Q: The target is the cyanobacterial photosystem II protein PsbQ: MLRVPGVVADLTTSLTVEEKVAFRRQSIRVMKEQFELATVAAKAQDYAIARDNFFVPGRRIWFMFGGTIKRQSPTLYEPLQSRLNRINTSLGQSRPQQNALMSDLQEVNRLMQQAVTTSDANL

The starting nanobody, numbered sequentially along its chain, is: QVQLVESGGGLVQAGGSLRLSCTASGYTIVLFNLAWYRQAPGKERELVAAIGVFGRTNYADSVKGRFTISRDNTKNTVSLQMDSLKPEDTAVYYCNADLFMLGSEPGPTFWGQGTQVTVSS

The predicted pose of the binder on its target:
């Protein structure tokens, strides 16, 4: 289906600096929430749901907004990227190694909480 | 993938009201620009109403003052309140979600399957 880009762009292309900052902050919180949902599903060994939350919304948002974390806190970005790549490989397998997957997801959740705190502090 | 499911369509007499609802699953709508489009038989699909991530709205001239778009991020829902309906509002109404991307190419877009609205004289 064809998109109508001009109308949608008009809703967002005139965002104020304050609105752009708020949106970047919100995107980090959404990433954290999506990775937490993937973690809950993986803990229950529901790997179909874990993949759904990790690959499409979680990883997609990371590709778009991970640069915000890189600019604000480079020391968080590199370990996050590394762990997300390991999770991507693990969840791409039919039978993920449960303990390693959970360790990586828990570390991502911890690092994402720090990213939220850093983003909130950079008013 | 994001799935969008419309509801609330049906048959209504001219002057009546309907409320369309579109619920997203598989992803939160918080980062999406949301819209309703419609397509009458033999016509091109047209924008009816759009609502941005920060709540700014835009309406087709033909529906201004009669239709109200809203979003409820906690229910993962975008709605279209349609008042003072006219026979020319008869169409299939489609929910649309467009992932907002700062300073980049347009993001992925997702469509519902549509819900029929028929306004009788």
């Amino acid at each position: 289906m064809l998109r109508v880009p001009g109308v949608v762009a008009d809703l967002t292309t005139s965002l104020t600096v304050e609105e752009k900052v708020a949106f970047r902050r919100q995107s980090i919180r959404v990433m954290k929430e999506q990775f937490e949902l993937a973690t809950v599903a993986a803990k229950a060994q529901d790997y179909a749901i874990a993949r759904d939350n990790f690959f499409v919304p979680g990883r997609r948002i990371w590709f778009m907004f991970g640069g915000t974390i890189k600019r604000q806190s480079p020391t968080l970005y590199e370990p996050l990227q590394s762990r997300l790549n390991r999770i991507n490989t693990s969840l791409g397998q039919s039978r993920p190694q449960q303990n390693a997957l959970m360790s990586d997801l828990q570390e991502v959740n911890r690092l994402m909480q720090q990213a939220v705190t850093t983003s909130d502090a950079n008013l | 993938q994001v799935q969008l499911v419309e509801s609330g369509g049906g048959l209504v007499q001219a002057g009546g009201s309907l409320r369309l609802s579109c619920t997203a699953s598989g992803y939160t709508i918080v980062l999406f620009n949301l819209a309703w489009y419609r397509q009458a038989p033999g016509k091109e699909r047209e924008l009816v109403a759009a609502i941005g991530v920060f709540g700014r709205t835009n309406y087709a001239d033909s529906v201004k003052g009669r239709f109200t778009i809203s979003r409820d991020n906690t229910k993962n829902t975008v709605s279209l309140q349609m008042d003072s309906l006219k026979p020319e509002d008869t169409a299939v109404y489609y929910c649309n979600a467009d992932l907002f991307m700062l300073g980049s190419e347009p993001g992925p877009t997702f469509w519902g399957q549509g819900t029929q609205v028929t306004v009788s004289s």

A: All structures and binding outcomes here are predictions, with no measured affinities behind them.

Q: What does phenylalanine in place of Pro106, in the binder's CDR3, do?

A: The candidate ranks about the same, so the starting design stays. Proline packs against the target's Arg3, whereas phenylalanine finds no steady partner. The binder's Asn33 gains contact with target Leu11.

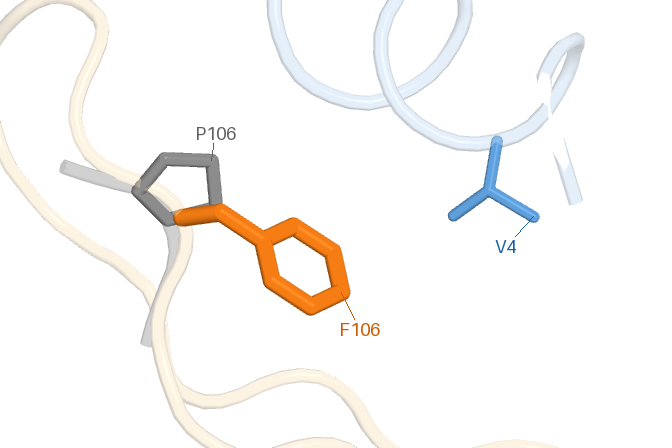
Phenylalanine in place of Pro106 near target Val4, with the old binder overlaid on the new pose and the old side chain gray, the new orange and target residues blue. The close-ups each come from a single predicted structure, whose polar contacts are dashed; the discussion ignores those that don't recur across predictions.

Q: And isoleucine in place of Leu31, in CDR1?

A: Predicted affinity is much higher, making this the best design so far. Leucine lies against the target's Phe23, Ser27, Val30 and Ile61, and isoleucine keeps all but Ser27. Its branched shape may suit this largely hydrophobic patch better, though the contacts alone don't explain so large a gain.

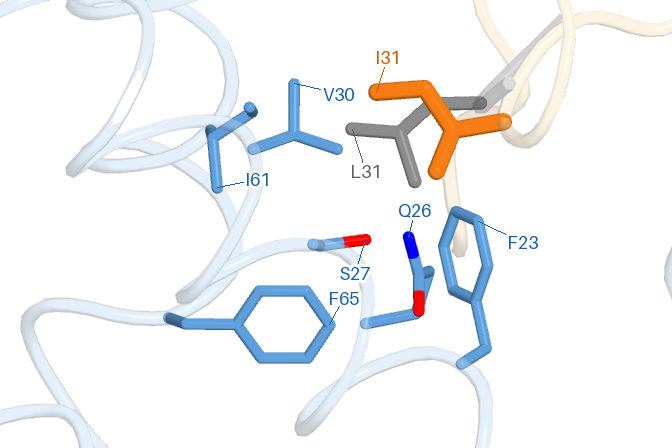
Isoleucine in place of Leu31, with target Phe23, Ser27, Val30 and Ile61.

Q: What about tryptophan in place of Ala50 and histidine in place of Arg56, both in CDR2, with lysine in place of Met101 in CDR3?

A: The modelled interface deteriorates sharply, and the edits are dropped. Previously, Ala50 grazes target Val7 and Leu11, Arg56 forms a salt bridge with target Glu19, and Met101 rests on target Met64. The candidate has no reliable pose. Crowding, a lost charge pair or a misplaced charge could each contribute.

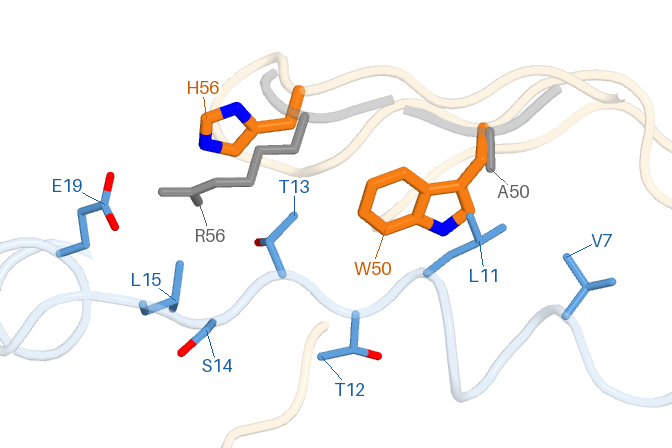
Histidine in place of Arg56 and tryptophan in place of Ala50, with target Val7, Leu11 and Glu19.

Q: Suppose we combine arginine in place of Ile31, glutamate in place of Arg56 and glutamine in place of CDR3's Phe100?

A: This ranks far lower, with no dependable binding arrangement, and is discarded. Ile31 and Phe100 both pack against target Phe23, so polar replacements plausibly weaken that cluster. Glutamate might also repel target Glu19, the arginine's former partner. No single edit can be blamed.

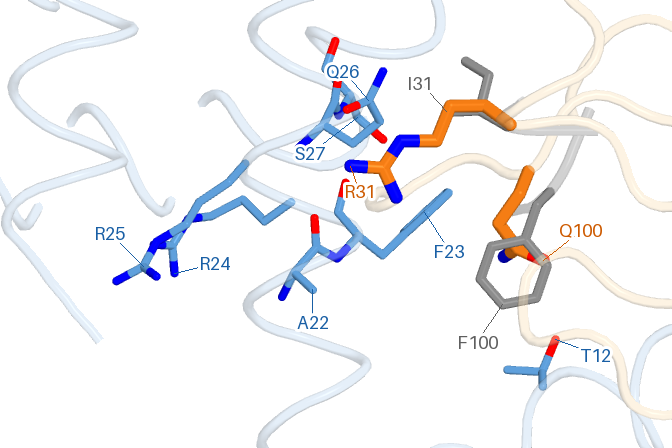
Arginine in place of Ile31 and glutamine in place of Phe100, overlaid on the earlier pose, with target Thr12, Phe23 and Ser27.

Q: How does tryptophan in place of Phe54, in CDR2, fare?

A: It is predicted to impair binding severely and is not kept. Phenylalanine nestles against the target's Leu15, Glu19, Ala22 and Phe23. With tryptophan the pose becomes uncertain, perhaps because its double ring is too broad for the site.

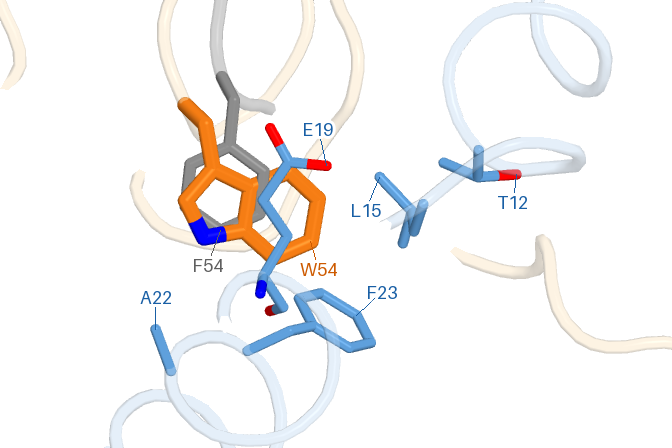
Tryptophan in place of Phe54, with target Leu15, Glu19, Ala22 and Phe23.

Q: What about serine in place of Gly107, in CDR3?

A: Predicted affinity is essentially unchanged, so glycine stays. Glycine brushes target Arg3, and serine brushes both Arg3 and Arg60, while the binder's Ile31 picks up target Gln26. Such glancing contacts seem to matter little.

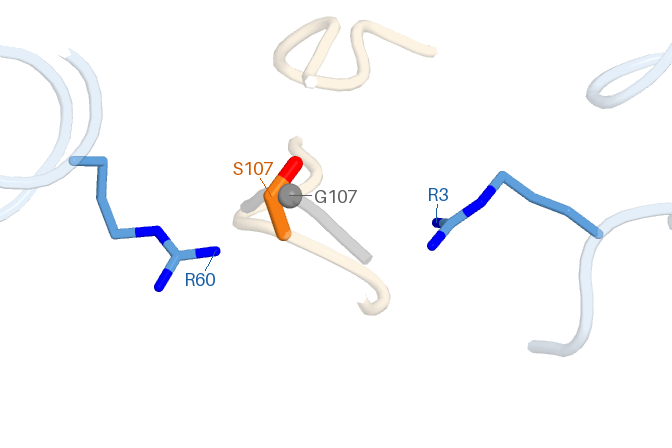
Serine in place of Gly107, with target Arg3 and Arg60.

Q: And tryptophan in place of Met101?

A: It ranks level with the best design so far, which stands. Tryptophan keeps methionine's contact with target Met64 and adds Phe63. The binder's Leu99 also reaches Met64, and Ile31 reaches target Gln26 and Ser27. There appears to be room for bulk, but no reward for it.

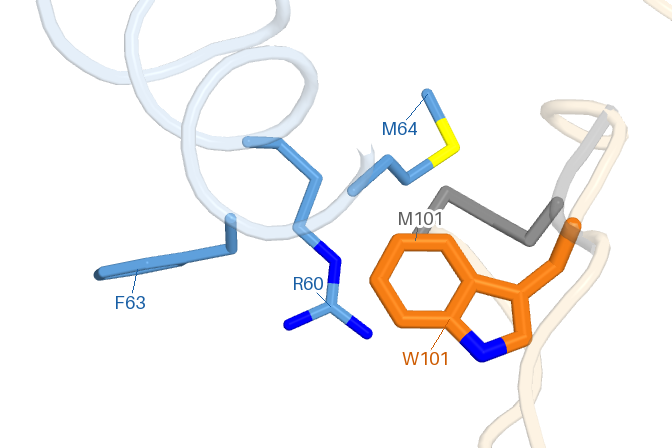
Tryptophan in place of Met101, with target Arg60, Phe63 and Met64.

Q: What happens with lysine in place of Ile31?

A: Predicted affinity is much lower, and isoleucine stays. Where isoleucine packs against target Phe23, Val30 and Ile61, lysine yields no trustworthy pose. Burying a charge among those nonpolar side chains is probably costly.

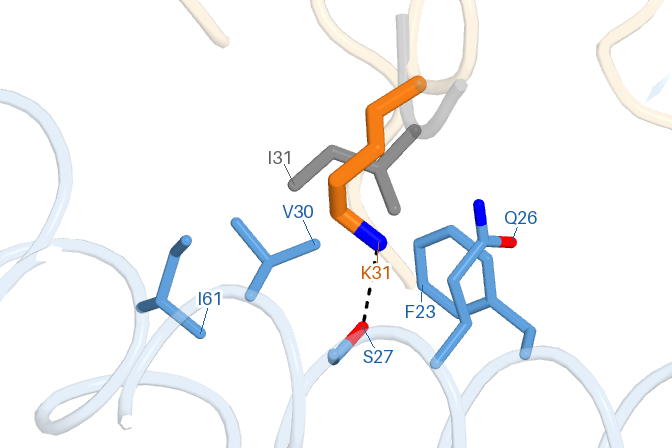
Lysine in place of Ile31, with target Phe23, Val30 and Ile61.

Q: What about arginine in place of Asp98, in CDR3?

A: The ranking hardly moves, and the edit is left out. Aspartate's salt bridge with target Arg3 disappears, and arginine only skims target Val8. Meanwhile the binder's Tyr27 packs against target Val56 and hydrogen-bonds to its backbone. The bridge may be dispensable, or these gains may offset its loss.

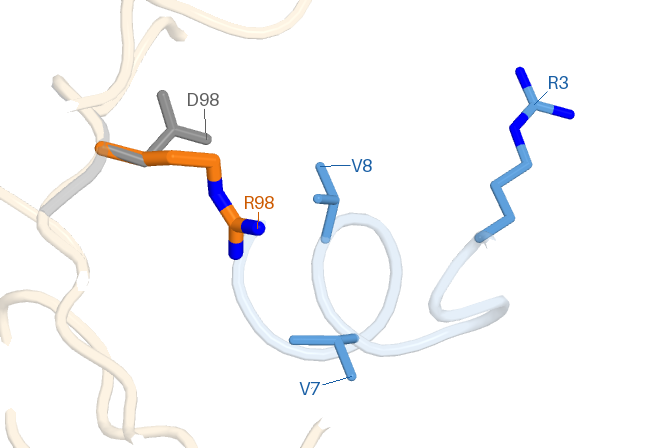
Arginine in place of Asp98, with target Arg3, Val7 and Val8.

Q: And leucine in place of Pro106?

A: The modelled interface is about as good as before, so proline remains. Leucine trades packing against target Arg3 for a light touch on Arg60, and the binder's Ile31 gains target Gln26. As with phenylalanine, a larger hydrophobic group finds little to hold.

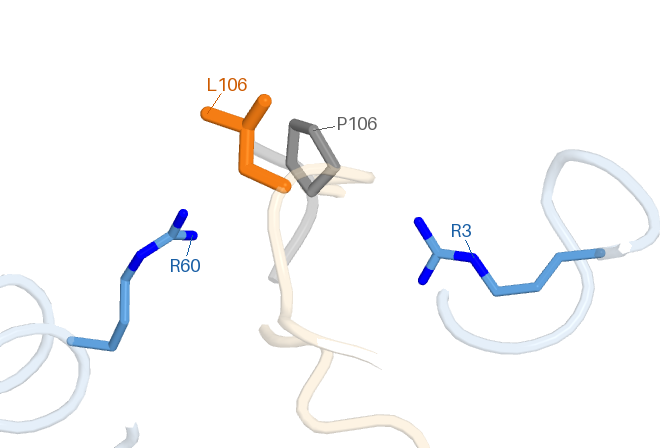
Leucine in place of Pro106, with target Arg3 and Arg60.

Q: What does aspartate in place of Pro108, in CDR3, do?

A: It leaves predicted binding about the same and is not adopted. Proline's packing against target Val56 and Arg60 gives way to a salt bridge with Arg60, and the binder's Ile31 gains target Ser27. The charge pair may merely repay the lost packing.

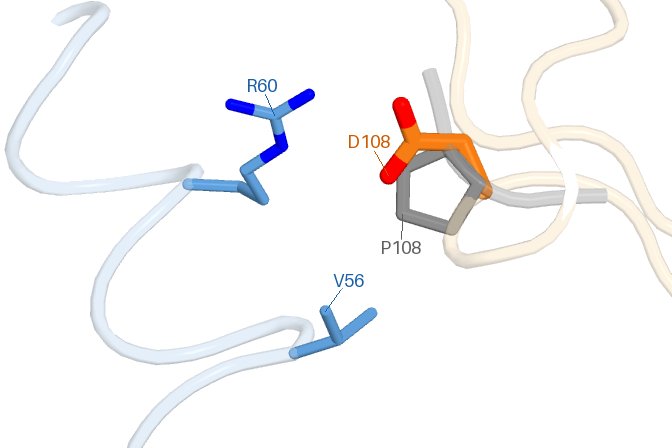
Aspartate in place of Pro108, with target Val56 and Arg60.

Q: And phenylalanine in place of Gly103, also in CDR3?

A: The candidate ranks much the same, so glycine is retained. Glycine just reaches target Thr12, whereas phenylalanine lies against target Met64, and the binder's Ile31 adds target Ser27. Extra bulk near Met64 again brings no predicted benefit.

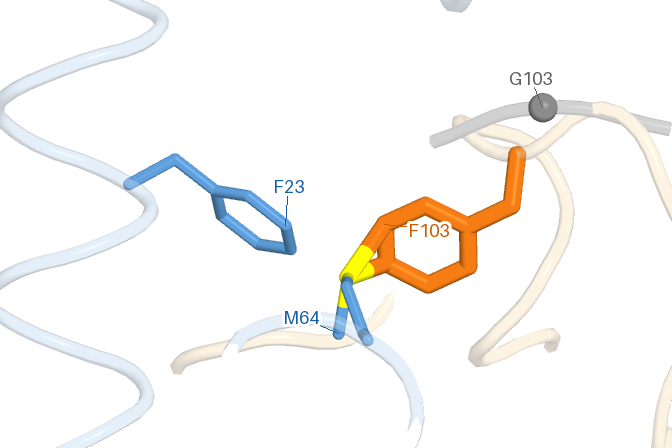
Phenylalanine in place of Gly103, with target Phe23 and Met64.

Q: How about glutamine in place of Ile31?

A: The modelled interface deteriorates badly, and isoleucine is kept. No convincing pose replaces its packing against target Phe23, Val30 and Ile61. Glutamine is neutral, so the patch seems to dislike polarity as well as charge.

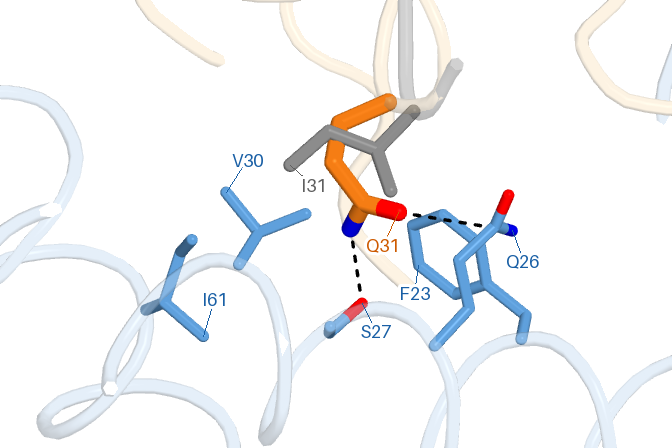
Glutamine in place of Ile31, with target Phe23, Val30 and Ile61.

Q: What about methionine in place of Phe100?

A: This is predicted to improve binding and becomes the best design so far. Methionine keeps phenylalanine's contacts with target Leu15 and Phe23 but releases Thr12. The binder's Tyr27 gains target Val56, Ile31 gains target Gln26, and the Pro106 backbone hydrogen-bonds to target Arg60. A flexible hydrophobic chain may let the loops settle more closely.

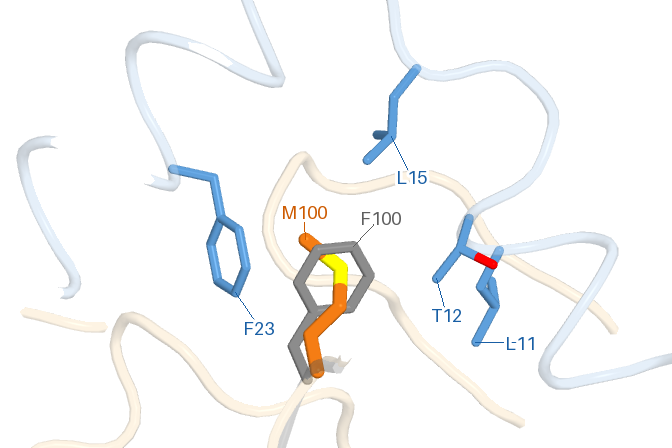
Methionine in place of Phe100, with target Thr12, Leu15 and Phe23.

Q: What if CDR3 takes glutamine in place of Asp98, aspartate in place of Pro108 and glutamate in place of Thr109?

A: Predicted affinity is higher, and all three carry forward in the best design so far. Gln98 gives up the salt bridge with target Arg3 and grazes target Val8. Asp108 loses target Val56 but keeps packing against Arg60 and adds a salt bridge to it. Position 109 has no steady contact before or after. Since Asp108 alone made no difference in an earlier design, the credit belongs to the combination.

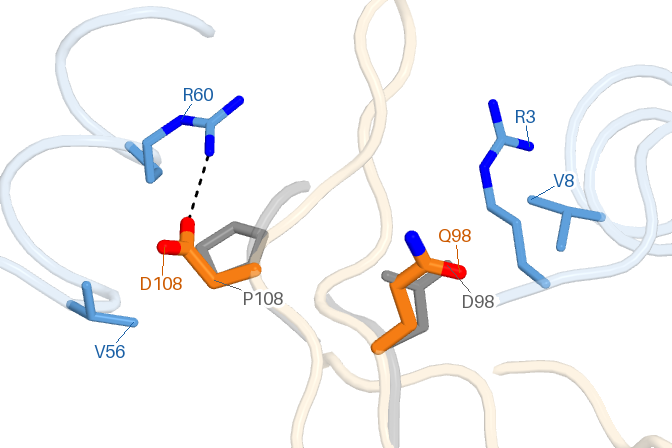
Aspartate in place of Pro108 and glutamine in place of Asp98, with target Arg3, Val8, Val56 and Arg60.

Q: And tyrosine in place of Phe54?

A: It ranks about equally, so phenylalanine stays. Tyrosine holds on to target Leu15, Glu19 and Phe23, loses Ala22, and hydrogen-bonds to the backbone of Glu19 and Phe23. A single ring seems to fit, with the hydroxyl offering no net gain.

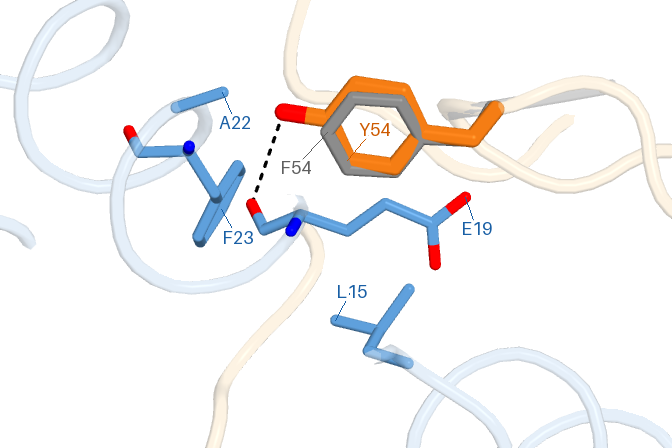
Tyrosine in place of Phe54, with target Leu15, Glu19, Ala22 and Phe23.

Q: What about tyrosine in place of Phe110, in CDR3?

A: Predicted affinity holds steady, and the edit is set aside. Phenylalanine has no lasting target contact and tyrosine only brushes target Val56, suggesting a peripheral position. The binder's Gln1 loses its backbone hydrogen bond to target Asp52.

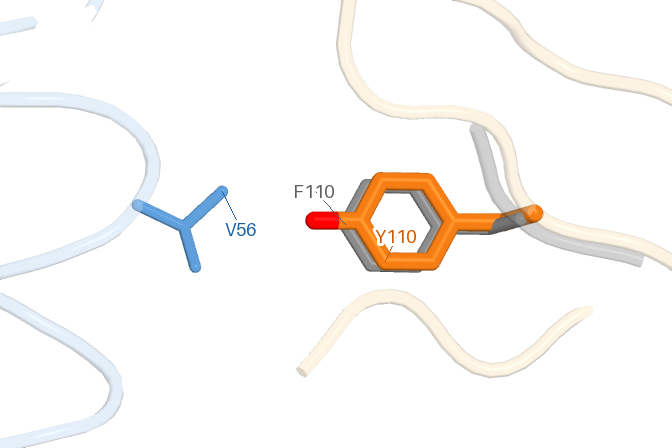
Tyrosine in place of Phe110, with target Val56.

Q: And glycine in place of Met100?

A: The candidate ranks lower, so methionine remains. Its packing against target Leu15 and Phe23 gives way to faint contacts with Thr12, Phe23 and Met64, and the pose shifts. The binder's Met101 moves from target Met64 to Thr12, and Leu102 loses target Phe23 and Phe65. New packing by the binder's Gln98 on target Val8 and Leu99 on target Met64 apparently cannot compensate. A hydrophobic side chain here probably anchors the loop.

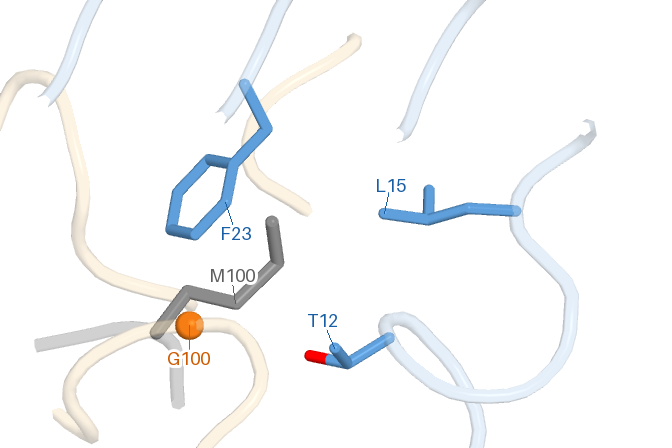
Glycine in place of Met100, with target Thr12, Leu15 and Phe23.

Q: Which design is best overall?

A: The one with Ile31, Gln98, Met100, Asp108 and Glu109. It ranks far higher than the start, with a confidently predicted interface: QVQLVESGGGLVQAGGSLRLSCTASGYTIVIFNLAWYRQAPGKERELVAAIGVFGRTNYADSVKGRFTISRDNTKNTVSLQMDSLKPEDTAVYYCNAQLMMLGSEPGDEFWGQGTQVTVSS

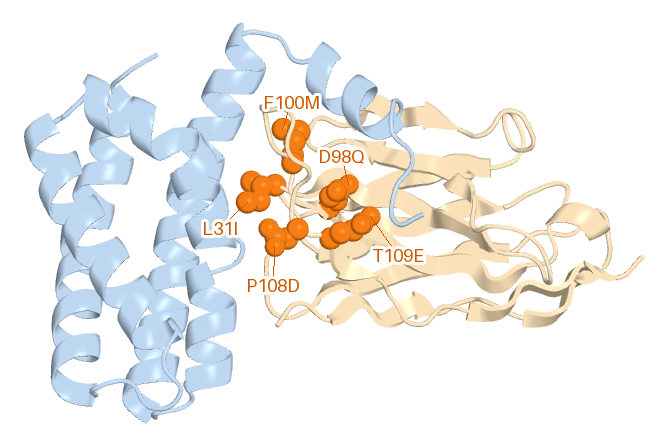
The final complex, with the target pale blue, the binder pale orange and side chains that differ from the start as orange spheres.

Q: What does this target want from a binder?

A: The predictions favor well-fitted hydrophobic side chains around the target's Phe23: isoleucine at binder position 31, phenylalanine or tyrosine at 54, and methionine at 100, supported by Val53 and Leu102. Around them, the best design pairs its Arg56 with target Glu19, and its Glu105 and Asp108 with target Arg60, though no single bridge is shown to be essential.

The predictions disfavor polar or charged residues at binder position 31, tryptophan at 54 and glycine at 100. Extra bulk at 101, 103 or 106 is tolerated but brings no predicted gain.